The target is a DUF7344 domain-containing protein from Halogeometricum.

Target sequence: MFETLADATPRRVLLALTDDAPVTVRTLARRVEPDSRVSSTRTVLRHQHLPKLERHGFVWWDRADGTVGRGSRWSDVRSILDAIEYPAERTVPA

Starting minibinder sequence: PSAKEKRIAFAKKIVNGMLEALKETKGKKDDWIKVAFKKLEELQKEANEEQSKLLKIGFDFIQFVKEGDDDDVSEKDIEMVGNLIILMAQ

All structures and binding outcomes described here come from computation, not experiment.

The first variant carries S74W, at a binder loop serine that only grazes target R37. The replacement is predicted to weaken binding greatly and is discarded. No reliable complex is modelled, so contacts cannot explain the loss, though the loop may lack room for tryptophan.

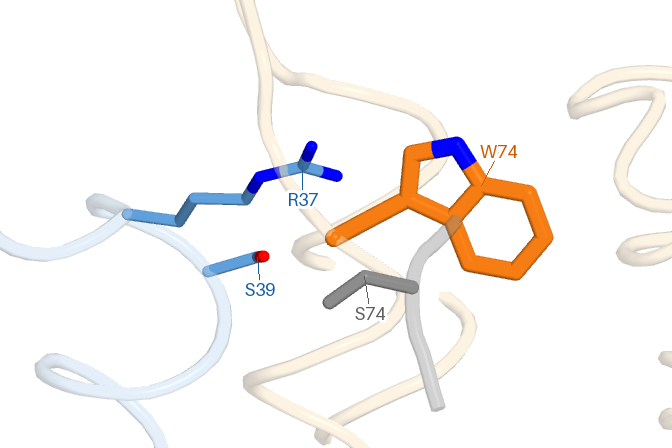
S74W is overlaid on the parent pose near target R37 and S39, with the old side chain gray, the new one orange and target residues blue. Throughout, dashed lines are the polar contacts of just the one model drawn; some don't hold up in repeat predictions, and the text doesn't count them.

F64D and D70E are made together. In binder helix 3, F64 lies against target S39, R42, T43 and R46, while loop residue D70 forms a salt bridge with target R37. Predicted affinity increases, and this variant becomes the parent sequence. D64 pairs with target R42 and R46 and hydrogen-bonds to T43, although binder D60 loses its bridge to R46. E70 trades its salt bridge for a hydrogen bond to the target V38 backbone. Either set of new polar contacts could account for the gain.

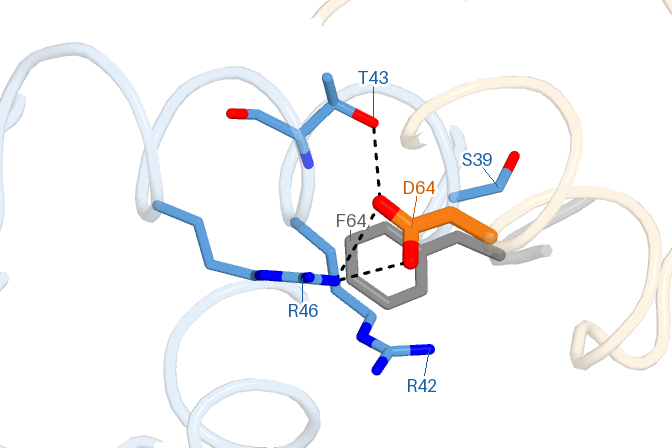
F64D is shown with target S39, R42, T43 and R46.

The next variant combines F61V, D77F and M88A. Binder F61 rests on target S39, S40 and T43, binder D77 bonds to target R37 and S40, and binder M88 brushes target H47. The set is predicted to destabilize the complex severely and is dropped. No dependable pose emerges; losing aromatic packing or a charge pair may be responsible.

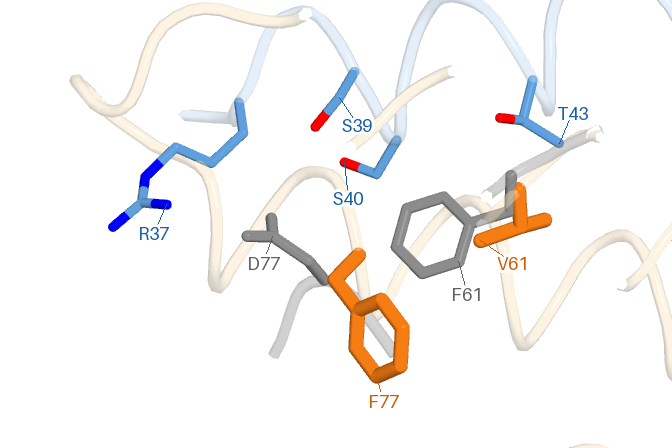
D77F and F61V are overlaid on the parent pose beside target R37, S39, S40 and T43.

D64E, V65T and D72E alter, respectively, the partner of target R42, T43 and R46, a valine skimming target S39, and an aspartate bonded to target R37. Predicted affinity decreases sharply, so the parent sequence stands. E64 keeps its salt bridges but not the hydrogen bonds to target T43, E72 nearly lets go of target R37, and binder E67 loses its bridge to target R42. T65 changes little. The longer acids probably misplace their carboxylates despite conserving charge.

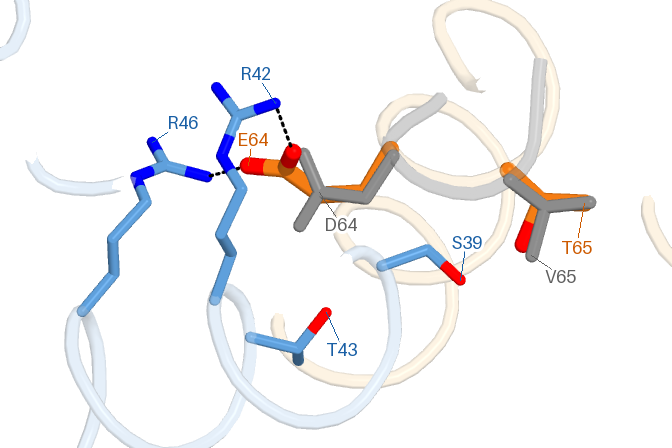
D64E and V65T appear with target S39, R42, T43 and R46.

I57S and M80V replace an isoleucine lying against target H47 and a methionine spanning target S40, T41 and V44. The pair is predicted to weaken binding and is not kept. S57 hydrogen-bonds to target H47, while V80 reaches only target S40. The new bond may not repay the lost nonpolar surface.

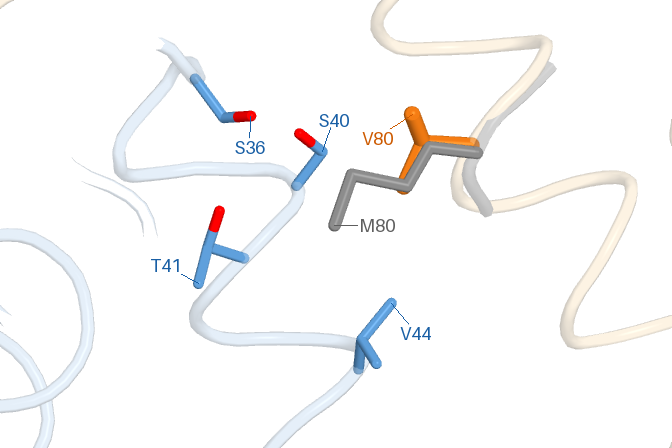
M80V is shown beside target S36, S40, T41 and V44.

V81S changes a valine in binder helix 4 that sits against target S40 and T43. Predicted affinity decreases steeply, and valine stays. Serine makes no lasting contact with the target, suggesting that nonpolar packing matters here even though the partners are polar.

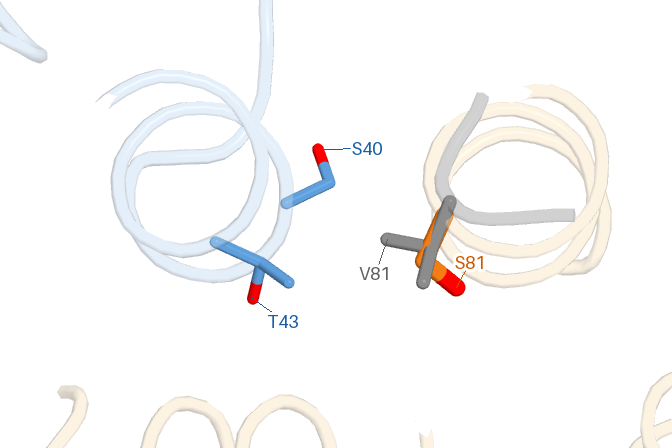
V81S is drawn with target S40 and T43.

Another variant joins D64L, D72I and L84Y. In the parent sequence, D64 bonds to target R42, T43 and R46, D72 holds target R37, and L84 meets target T43, V44 and Q48. Together the replacements are predicted to weaken binding greatly, and the variant is set aside. The binder cannot be placed with confidence, and no single replacement can be blamed.

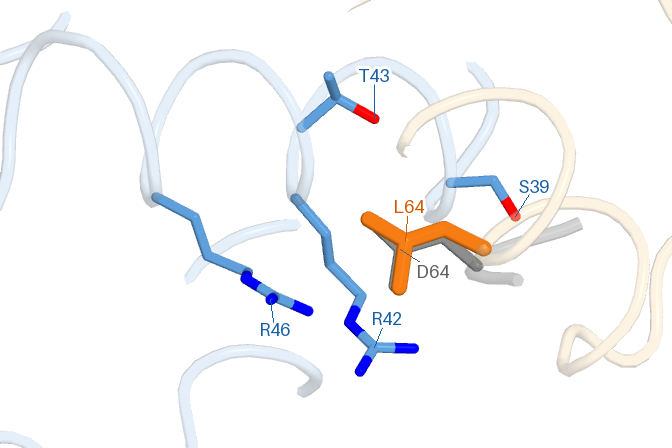
D64L appears among target S39, R42, T43 and R46.

V81M lengthens the side chain facing target S40 and T43. It is predicted to destabilize the complex and is not retained. Methionine keeps those partners, but packing shifts nearby: binder D77 loses its packing against target S40, and binder L87 takes over target Q48 from binder L84. The extra bulk may displace helix 4.

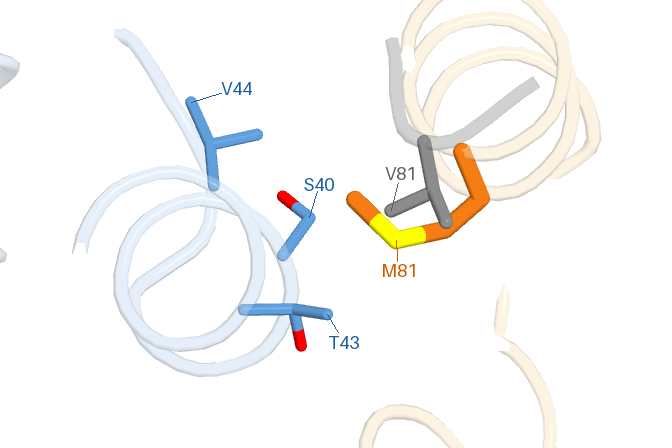
V81M is shown with target S40, T43 and V44.

S74Q and L84R replace a serine with no persistent target contact and the leucine against target T43, V44 and Q48. A large decrease in predicted affinity leaves the parent sequence in place. There is no trustworthy pose to interpret, but arginine may be poorly suited to a target helix already rich in basic residues.

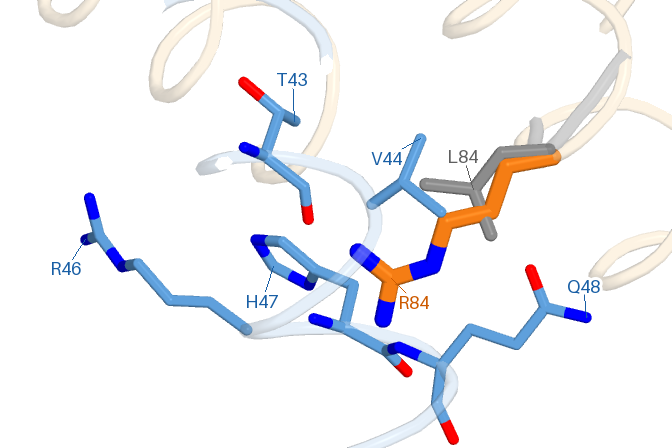
L84R is overlaid on the parent pose near target T43, V44, R46, H47 and Q48.

M80A and L87K change the methionine over target S40, T41 and V44 and a leucine grazing target Q48. Predicted affinity is essentially unchanged, and neither is adopted. A80 only brushes target S40 and V44, as K87 does target D7 and Q48. The methionine's packing appears dispensable, unless lysine compensates.

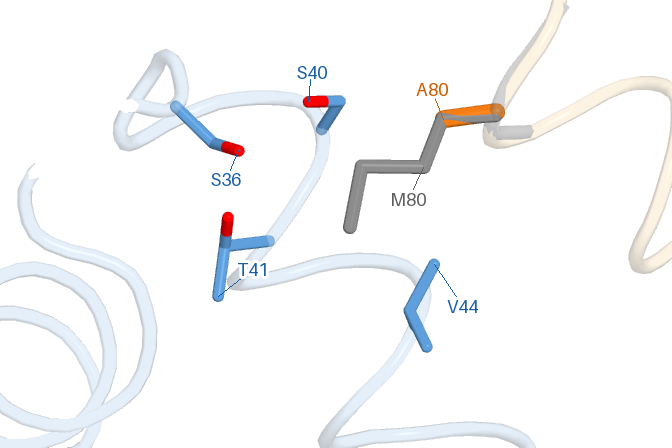
M80A is drawn beside target S36, S40, T41 and V44.

F61H and V73E alter the ring on target S39, S40 and T43 and a loop valine in slight contact with target R37. This combination is predicted to weaken binding and is dropped. H61 hydrogen-bonds to target T43 instead of packing against it, E73 stays peripheral, and binder E70 loses its bond to the target V38 backbone. A smaller, polar ring may cover this patch less well.

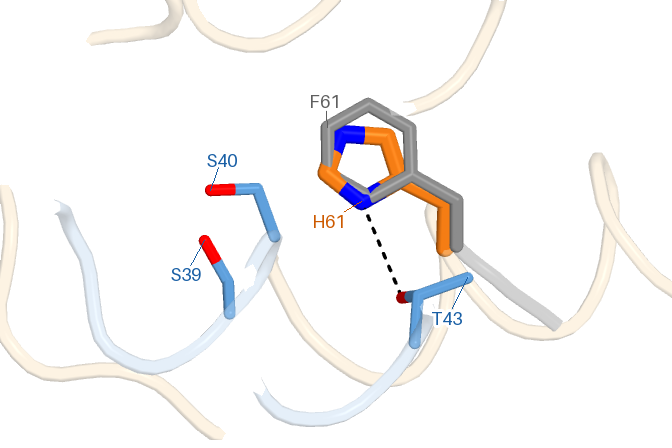
F61H appears with target S39, S40 and T43.

L84A, L87Y and M88N fall near the end of binder helix 4. L84 contacts target T43, V44 and Q48, whereas L87 and M88 only skim target Q48 and H47, respectively. The variant is predicted to stabilize the complex and becomes the parent sequence. A84 retains target V44, Y87 lies against target Q48, and N88 hydrogen-bonds to the target H47 backbone. Binder M80 shifts from target S40 to S36. A small residue at 84 may let the next helical turn engage, although the contributions are not separated.

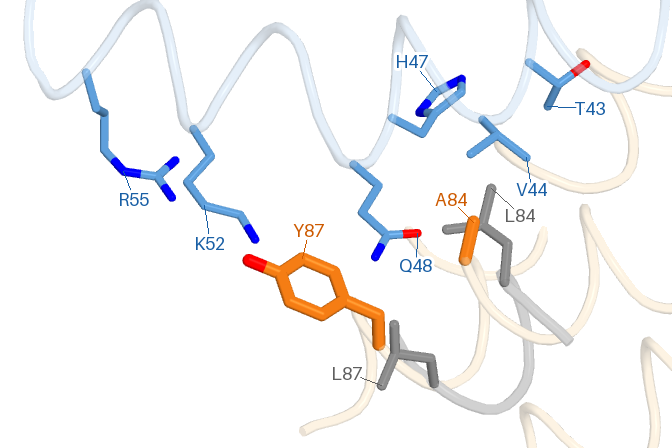
L84A and L87Y are shown with target T43, V44, H47, Q48, K52 and R55.

L19I, at a helix 1 position without stable target contact, is paired with M80A, where methionine now touches target S36. Predicted affinity stays about level, and the parent sequence is kept. I19 remains out of contact and A80 just reaches target V44, again suggesting that the long side chain adds little.

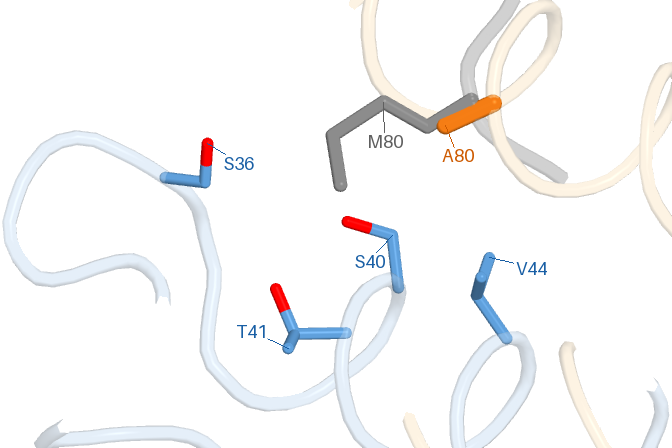
M80A appears near target S36, S40, T41 and V44.

F61L and A84E replace the phenylalanine on target S39, S40 and T43 and the alanine on target V44. They are predicted to destabilize the complex strongly and are discarded. L61 keeps only target S40. E84 settles on target Q48, while binder Y87 loses that contact and binder N88 loses its hydrogen bond. Both reduced coverage at 61 and crowding at 84 are plausible causes.

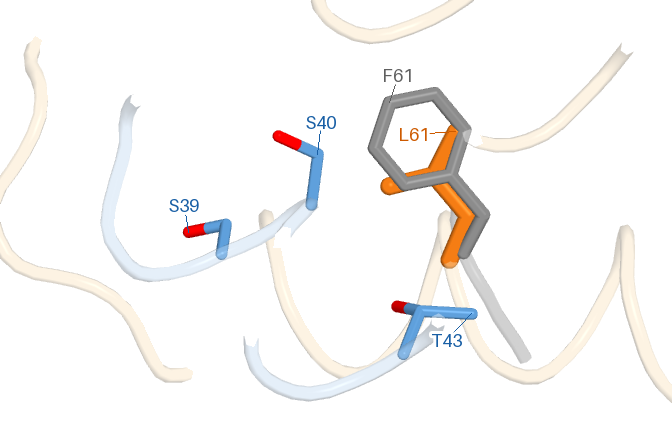
F61L is drawn with target S39, S40 and T43.

F61L is next combined with D77T and M80F. Binder F61 covers target S39, S40 and T43, D77 bonds to target R37 and S40, and M80 touches target S36. Predicted affinity decreases greatly, and none is carried forward. L61 and T77 retain only packing against target S40, while F80 spreads across target E33, S40, T41 and V44. Broader contact at 80 apparently cannot offset what is lost at 61 and 77.

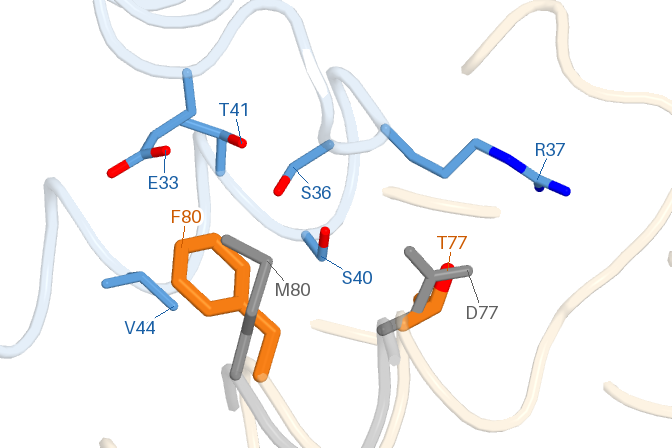
M80F and D77T are shown with target E33, S36, R37, S40, T41 and V44.

N88H replaces the asparagine bonded to the target H47 backbone. The change is predicted to weaken binding, so asparagine remains. Histidine preserves the hydrogen bond, while target V44 passes from binder A84 to binder M80. These contacts do not clearly explain the decline.

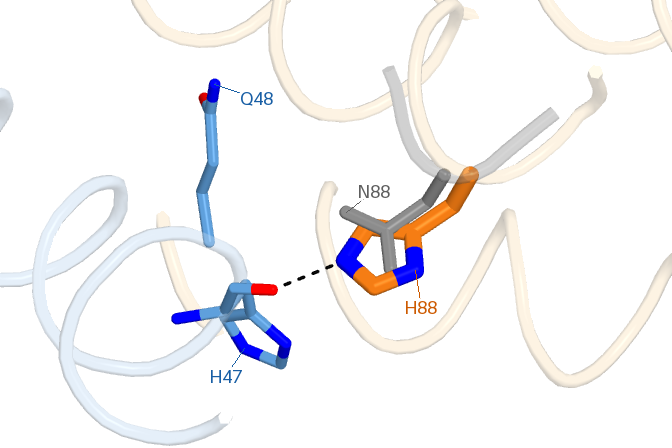
N88H appears beside target H47 and Q48.

D64L, made alone, replaces the aspartate that touches target S39, pairs with R42 and R46, and hydrogen-bonds to T43. It is predicted to strengthen binding and enters the parent sequence. Leucine nestles against target S39, R42 and T43. The salt bridges from position 64 disappear, as do those from binder E67 to target R42 and binder D77 to target R37. Covering the nonpolar parts of the target side chains may be worth more than burying a charge. The earlier loss with D64L therefore probably reflects D72I, L84Y or the different parent sequence.

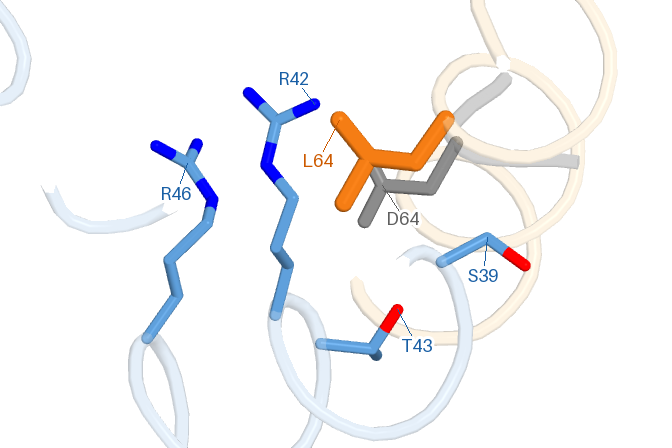
D64L is shown against target S39, R42, T43 and R46.

This variant is the best overall, with a confidently modelled interface and much higher predicted affinity than the start. It differs from the starting binder by F64L, D70E, L84A, L87Y and M88N.

Final sequence: PSAKEKRIAFAKKIVNGMLEALKETKGKKDDWIKVAFKKLEELQKEANEEQSKLLKIGFDFIQLVKEGDEDDVSEKDIEMVGNAIIYNAQ

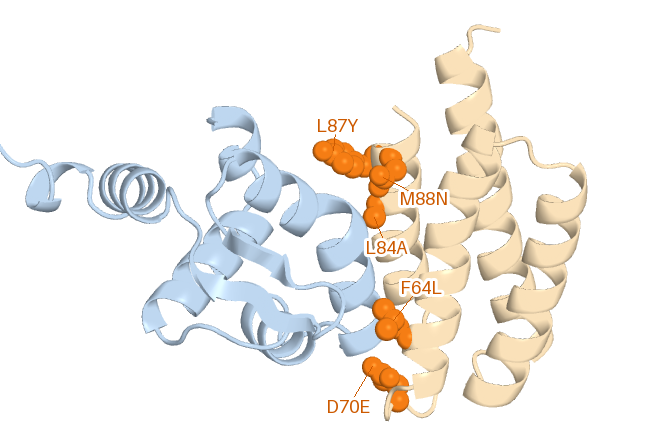
The final complex shows the target in pale blue and the binder in pale orange, with side chains that differ from the start as orange spheres.

The predictions favor a closely fitted nonpolar center against target S39 to V44: phenylalanine at binder position 61, leucine at 64, valine at 81 and, alongside Y87 and N88, a small alanine at 84. At one edge, acidic binder residues E70, D72 and D77 surround target R37. At the other, binder I57 and D60 meet target H47, D60 also pairs with target R46, Y87 covers target Q48, and N88 bonds to the target H47 backbone. Binder position 80 appears to tolerate alanine.

Single replacements argue against tryptophan at 74, serine or methionine at 81, and histidine at 88. Combined replacements argue, less directly, against removing the phenyl ring at 61, replacing aspartate at 72 or 77, and placing large or charged residues at 84. Although the target site is rich in arginine, the predictions favor acids around the rim and snug packing in the middle.